Designing an antibody Fv against the SAND domain of interferon-induced protein 75

The target is the SAND domain of interferon-induced protein 75 from Mus caroli: NDAVDFLSPTFPVTCGKANGTLFQEKLKQGVSKKCIQNEAGDWLTVKEFLNEGRRATSKDWKKAIRCNGETLRQLEQKGLLF

The starting binder is an antibody Fv, made of VH and VL: VH: QVQLQESGPGLVKPSETLSLTCTVSGFSASNYGVHWVRQAPGKGLEWLGVIFVGLGTKYNTPFTSRLTISVDTSKNQFSLKLSSVTAADTAVYYCARAESLAFAHWGQGTLVTVSS VL: EIVLTQSPDFQSVTPKEKVTITCRASQSVFTSLHWYQQKPDQSPKLLIKHASTLESGIPSRFSGSGSGTDFTLTINSLEAEDAATYYCQQSYRAPWTFGQGTKLEIK

This is the structural model for those sequences.
């Protein structure tokens, strides 16, 4: 019963086998900003996280990155992303 | 056009359960969450909670023991039940939908009075 | 819980004047702060989202600014129709909370 807090300012995210924490307010400042902290503590852009997940060629990063089984596109459609 | 409309009894007796329905159109209840917000007469706005199909519910802390928010996706309807009501629960109750984390769409509100 | 404190609680103003309403958060909400207008017997209406973004259909005399803990709603040339109660609201962290409201009346 480890449900993700879907109203949290941070989300646990995955891309392929890569794991990280997305900081929504950092992403809000621009897609090129360092907004995901990986398990090693490194700060990554969305593109760098896609590279870790071996999804570097994805045309839609919101479909490639997931939170608790939902894509970020799905969360955006539900009004939970900026 | 996105529309939300609250309905339910306007009068509820103390200690009973307040039960409201929010009927939505212009979007599918399975794709968007609906929040409930109330406003006591002459007072400010108070967030009660939210439900998202597939993600669950979240309730404001004082209400966790009394509040149930649910959804019937086949009817495009959301429901609120608040048990053990008192006069302090007298308020206009709104359902609302957020876009980009801001309440862009609100129902018209329905006044519920708790009185003997 | 993040408490939002608005100032002033009440203001009586002359048409065409500039009005400033403030909202102070008890902890940083970054830019996840929104402004609503509510007229008597009506639902709240979104004016400004994410501190400074004007909602579609809202007159340009409304503007918002701020980040972190201090936020301002400005009405640059007040119209009679702007008589209403104004609320700030944060969506940074649940529970989502509203300020206590600022009532504007027209002289």
């Amino acid at each position: 019963n480890d449900a993700v807090d879907f109203l949290s300012p941070t989300f646990p995210v995955t891309c392929g086998k890569a794991n990280g924490t997305l900081f929504q307010e950092k992403l809000k400042q621009g897609v090129s900003k360092k907004c995901i902290q990986n398990e090693a503590g490194d700060w990554l852009t969305v593109k760098e996280f896609l590279n870790e997940g071996r999804r570097a060629t994805s045309k839609d990063w919101k479909k490639a990155i997931r939170c608790n089984g939902e894509t970020l596109r799905q969360l955006e459609q539900k009004g939970l992303l900026f | 056009q996105v529309q939300l409309q609250e309905s339910g009894p306007g009068l509820v007796k103390p200690s009973e359960t307040l039960s409201l329905t929010c009927t939505v159109s212009g979007f599918s209840a399975s794709n968007y969450g609906v929040h409930w917000v109330r406003q006591a007469p002459g007072k400010g706005l108070e967030w009660l909670g939210v439900i998202f199909v597939g993600l669950g519910t979240k309730y404001n802390t004082p209400f966790t023991s009394r509040l149930t928010i649910s959804v019937d996706t086949s009817k495009n309807q959301f429901s609120l039940k608040l048990s053990s009501v008192t006069a302090a629960d007298t308020a206009v109750y709104y359902c609302a939908r957020a876009e980009s984390l801001a309440f862009a769409h609100w129902g018209q509100g329905t006044l519920v009075t708790v009185s003997s | 819980e993040i408490v939002l404190t608005q100032s002033p609680d009440f203001q009586s103003v002359t048409p065409k004047e500039k009005v400033t309403i403030t909202c102070r958060a008890s902890q940083s909400v970054f830019t996840s702060l929104h402004w609503y207008q509510q007229k008597p017997d009506q639902s709240p209406k979104l004016l400004i989202k994410h501190a400074s973004t004007l909602e579609s259909g809202i007159p340009s005399r409304f503007s918002g600014s701020g980040s972190g803990t201090d936020f301002t709603l400005t009405i640059n040339s007040l119209e009679a129709e702007d008589a209403a109660t104004y609320y700030c609201q944060q969506s940074y962290r649940a529970p989502w909370t509203f300020g206590q409201g600022t009532k504007l009346e027209i002289k």

Numbering runs sequentially along each chain. Binder residues are marked VH or VL, and unmarked residues belong to the target. Nothing here is measured in an experiment; structures and binding effects alike are computed predictions.

The site combines loops and helices. On one target loop, Phe6, Leu7 and Pro9 offer a hydrophobic surface, and Asp5 forms a salt bridge with VH Lys58. Helical Glu25 and Lys28 face VL, while helical Gln77 and Lys78 and the following loop, Gly79 to Phe82, mostly face VH.

What happens with the swaps VH N31D and VH L101K? The mutant comes out slightly ahead of the start in the prediction. In CDR-H3, VH Leu101 rests on Leu80 and makes a backbone hydrogen bond with Gly79. Lysine loses that bond but, with its long hydrocarbon stem and polar tip, both covers Leu80 and hydrogen-bonds to Gln24. VH residue 31 only grazes Gln77 and Lys78 either way, and some packing on Gln77 and Phe82 is lost elsewhere. The Gln24 bond may explain the gain, though neither swap is tested alone. Both carry forward in the best design so far.

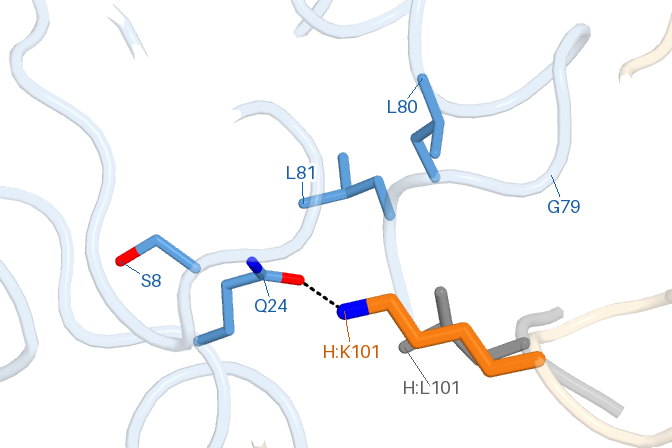
VH L101K is shown with the old side chain gray, the new one orange, and target residues, including Gln24, Gly79 and Leu80, blue. These views use one predicted model apiece and draw its polar contacts as dashes; some don't hold up in repeat predictions, and the text doesn't count them.

How do VH S100I and VL T31W fare? They come out behind the best design so far in the prediction and are dropped. Isoleucine settles against Phe82, which the serine hardly reaches. In CDR-L1, tryptophan leans on Gln29 but gives up the threonine's hydrogen bond to Lys28, and VL His50 loses hold of Lys28 too. The added packing may not repay the lost polar contacts.

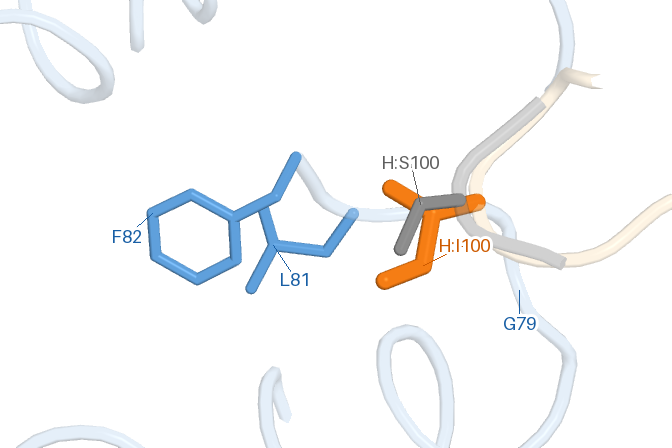
VH S100I is shown beside target Gly79, Leu81 and Phe82.

What about VL F30K with VL H50I? The prediction puts this mutant far behind, so neither swap stays. VL Phe30 had covered Glu25, and VL His50 in CDR-L2 had both touched and hydrogen-bonded to Lys28, a bond an isoleucine side chain cannot make. The mutant cannot be placed reliably on the target, so blaming those losses is only an inference.

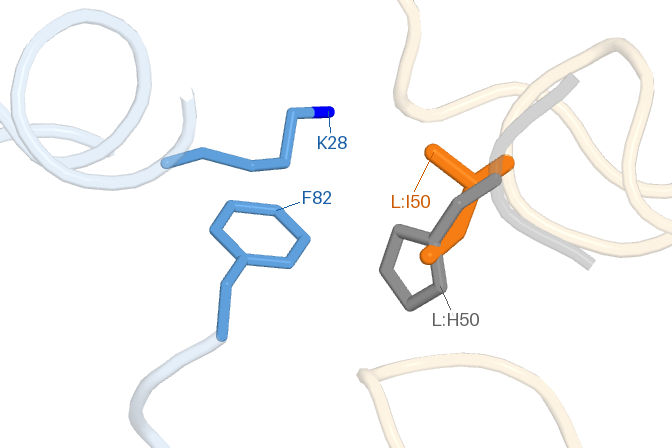
VL H50I appears with target Lys28 and Phe82.

Where do VH S100Y, VH K101D and VL T31E lead? They come out about level in the prediction and are not kept. The binder sits in a different pose. Where serine had skimmed Gly79 and Phe82, VH Tyr100 lies among Asn68, Glu70, Leu75, Lys78 and Leu80, hydrogen-bonding to Glu70 and, backbone to backbone, Asp5. VH Asp101 trades Gln24 and Leu80 for a salt bridge with Lys78, near the like charge of Glu70. VL Glu31 loses the Lys28 bond and finds no steady partner. This says little about how these side chains would suit the original pose.

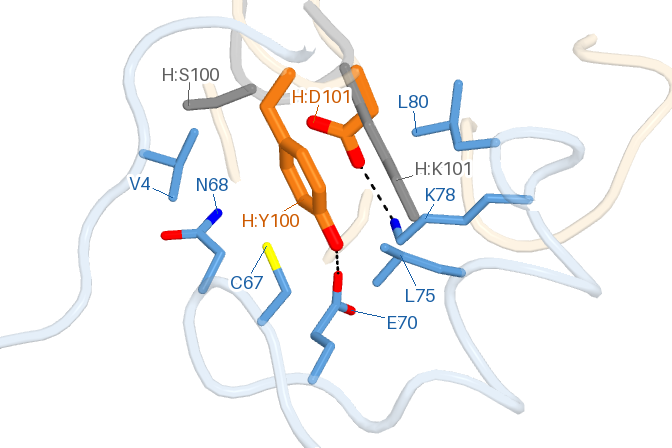
VH S100Y and VH K101D are shown near target Asn68, Glu70, Leu75, Lys78 and Leu80, with the old binder laid onto the new pose.

What follows from VH K58Y, VL S32R and VL H50L? This mutant falls behind in the prediction and is set aside. VH Tyr58 exchanges the Asp5 salt bridge for hydrogen bonds to the backbone of Val4 and Phe6, while VH Val50 and VH Phe52 slip off Phe6. VL Ser32 had bonded to Glu25 and Lys28; arginine pairs with Glu25 and reaches Phe82, but brings positive charge near Lys28. VL Leu50 all but lets go of that lysine. Poorer surroundings for Lys28 and Phe6 could both contribute.

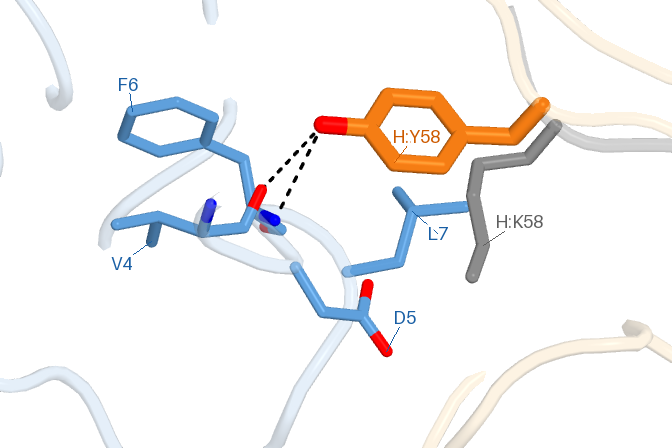
VH K58Y is drawn with target Val4, Asp5, Phe6 and Leu7.

And if the swaps are VH S30K, VH K101L and VL F30D? The mutant comes out behind in the prediction and is discarded. Leucine regains the Gly79 backbone bond but forfeits Gln24. VL Asp30 still touches Glu25, now setting acid against acid where a neutral ring had been. New bonds, including one from the VH Lys30 backbone to Lys78, apparently do not compensate.

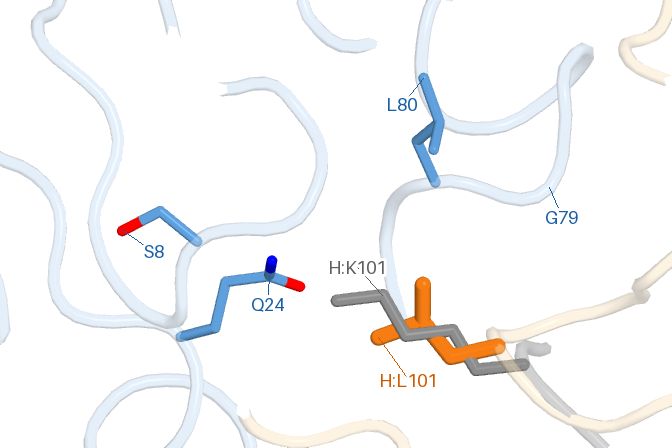
VH K101L is shown among target Ser8, Gln24, Gly79 and Leu80.

What do VH S30K and VH K101L do by themselves? They also finish behind the best design so far in the prediction and are dropped, so the acid pair is not needed for a setback. VH residue 30 scarcely meets Lys78 as either serine or lysine, while leucine again exchanges Gln24 for Gly79. Losing Gln24 seems the likelier cause, even though VH Tyr32 picks up Gln77.

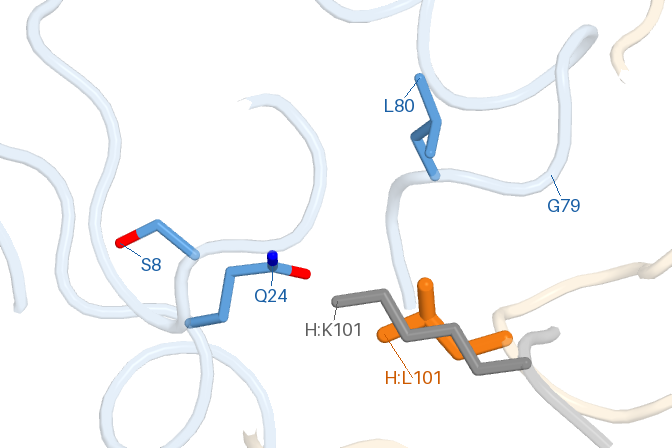
Target Ser8, Gln24, Gly79 and Leu80 are drawn around VH K101L.

How does the pair VH A98I and VL V29I compare? It comes out ahead in the prediction and becomes the best design so far. VH Ala98 has no steady target contact, whereas the longer isoleucine reaches Gly79. VH Lys101 now makes the Gly79 backbone bond while keeping Gln24. VL residue 29 remains at the fringe of Glu25. A better-seated CDR-H3 is a reasonable reading, though the swaps are not separated.

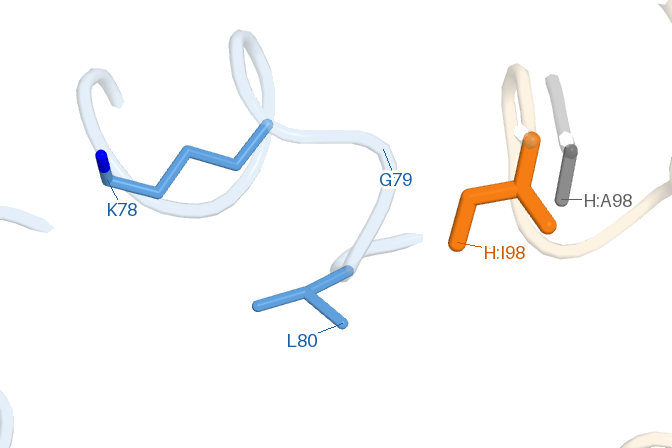
VH A98I appears beside target Lys78, Gly79 and Leu80.

What comes of VH T57E, VH K101L and VL T31G? In the prediction they land far behind, and none is kept. VH Glu57 loses the threonine's faint touch on Phe6. Leucine adds packing on Phe82 but surrenders Gln24. VL Gly31 bonds to Glu25 and Lys28 through its backbone, yet lacks the hydroxyl that held Lys28, and VL Ser32 releases that lysine as well. Weakening the hold on Gln24 and Lys28 together may account for the drop.

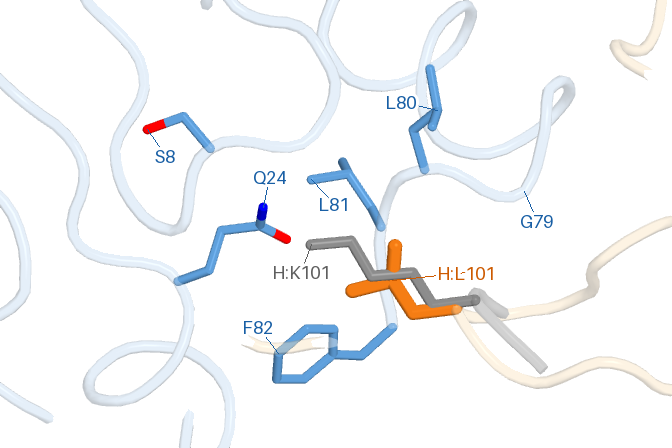
VH K101L is shown with target Gln24 and the stretch from Gly79 to Phe82.

What if VH S100I is combined with VL A94F and VL W96Y? This mutant comes out far behind in the prediction and goes no further. VH Ser100 had only brushed the target, while VL Ala94 and VL Trp96 in CDR-L3 both lay against Leu7. Enlarging one and shrinking the other might spoil that fit, but no dependable pose emerges to show it.

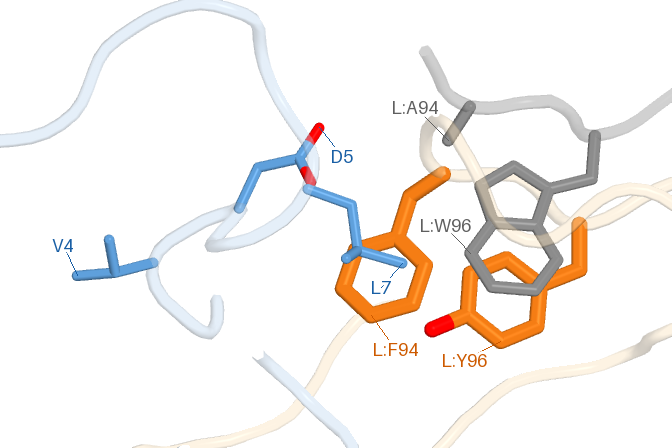
VL A94F and VL W96Y are drawn with target Val4, Asp5 and Leu7.

How does CDR-H2 take VH F52V, VH L55T and VH K58S? The prediction is roughly a tie, and the best design so far stands. Valine touches Phe6, Lys78 and Leu80, just as phenylalanine does. Threonine keeps the leucine's contact with Phe6 and adds hydrogen bonds to Glu70 and Lys78. Serine stays on Phe6 but loses Leu7 and the Asp5 salt bridge, and VL Ser32 loses its Lys28 bond. Gains and losses appear to cancel.

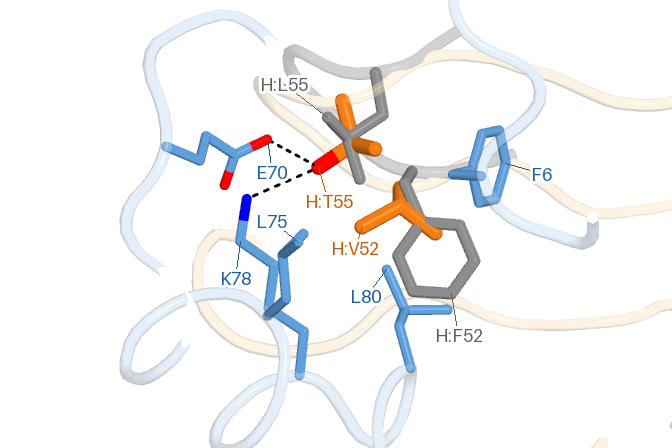
VH L55T and VH F52V appear with target Phe6, Glu70, Leu75, Lys78 and Leu80.

What is the effect of VH Y32H, VL E55Q and VL A94G? The mutant moves ahead in the prediction, and all three swaps carry forward. VL Gly94 replaces the alanine's packing on Leu7 with a backbone-to-backbone hydrogen bond, perhaps because losing the methyl lets the chains approach. VH Lys58 also gains packing on Asp5. VH residue 32 stays marginal to Gln77 and Lys78, and VL residue 55 has no steady contact, so the contacts cannot explain any share those two have.

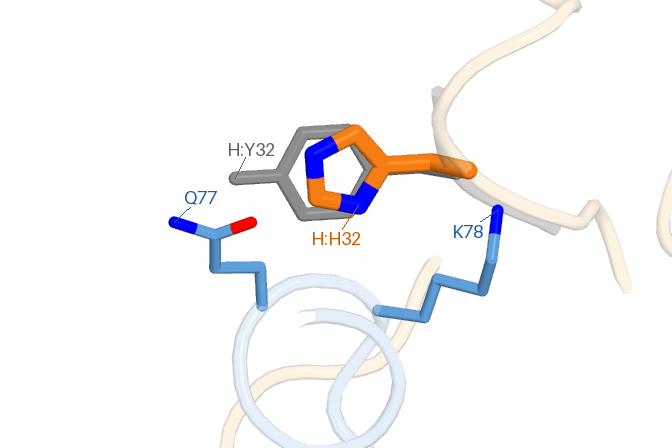
VH Y32H is shown near target Gln77 and Lys78.

Where do VH S100A, VH K101L and VL G94S leave the design? They come out about even in the prediction and are not adopted. VH Ala100 engages the Gly79 backbone and Phe82, which serine only skirted, and leucine adds Leu81 while losing Gln24. VL Ser94 touches Leu7 without the backbone bond. Closer packing from Gly79 to Phe82 may offset the missing bonds.

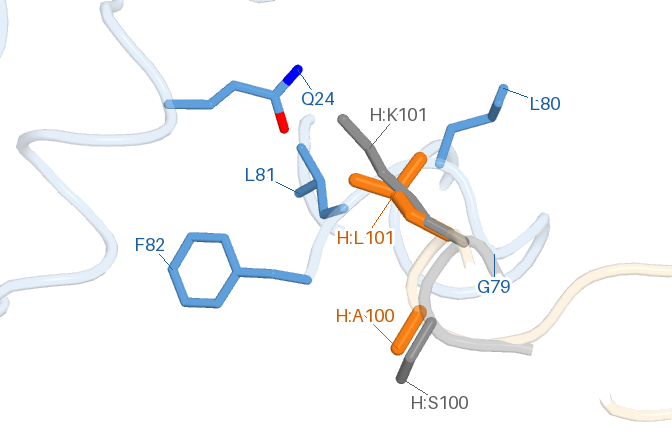
VH K101L and VH S100A are drawn with target Gln24, Gly79, Leu80, Leu81 and Phe82.

What do VH K101W and VL W96I bring? They come out far behind in the prediction and are rejected. VH Trp101 preserves the lysine's contacts with Gln24, Gly79 and Leu80 and extends to Leu7 and Leu81. VL Ile96, however, has no steady contact where tryptophan's broad ring had met Leu7. That loss is a plausible cause, though a cost from the bulk of VH Trp101 cannot be excluded.

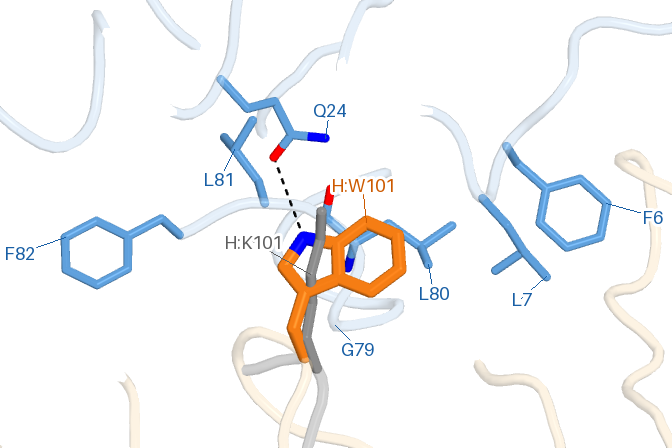
VH K101W is shown among target residues including Leu7, Gln24, Gly79, Leu80 and Leu81.

The best design overall carries N31D, Y32H, A98I and L101K in VH, and V29I, E55Q and A94G in VL. It comes out far ahead of the start in the prediction, with a confidently modelled interface.

Its sequence is: VH: QVQLQESGPGLVKPSETLSLTCTVSGFSASDHGVHWVRQAPGKGLEWLGVIFVGLGTKYNTPFTSRLTISVDTSKNQFSLKLSSVTAADTAVYYCARIESKAFAHWGQGTLVTVSS VL: EIVLTQSPDFQSVTPKEKVTITCRASQSIFTSLHWYQQKPDQSPKLLIKHASTLQSGIPSRFSGSGSGTDFTLTINSLEAEDAATYYCQQSYRGPWTFGQGTKLEIK

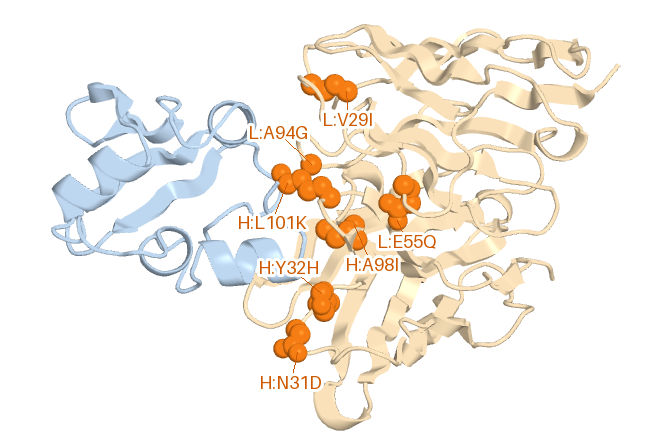
The final complex shows the target in pale blue and the binder in pale orange, with side chains that differ from the start as orange spheres.

So what does this target want from a binder? Around Phe6, Leu7 and Pro9, the predictions favor hydrophobic cover: VH Trp47 and VL Trp96 on Leu7, VH Val50, VH Phe52 and VH Leu55 on Phe6, and VL Tyr92 and VL Arg93 against Pro9. A small VL Gly94 bonds to the Leu7 backbone, and VH Lys58 pairs with Asp5, although a smaller, more polar CDR-H2 set does about as well. At Gly79 and Leu80, they favor hydrophobic VH Ile98 alongside long, polar-tipped VH Lys101, which also reaches Gln24. At Glu25 and Lys28, they favor the neutral ring of VL Phe30 and the modest hydrogen-bonding side chains of VL Thr31, VL Ser32 and VL His50.

The predictions disfavor mutants that replace VL Trp96 or VL His50, put a charge at VL position 30, or put isoleucine at VH position 100. Those returning VH position 101 to leucine at best draw level. Because every mutant combines swaps, these preferences are inferences, but they repeatedly suggest that new contacts need not improve predicted binding when established ones are given up.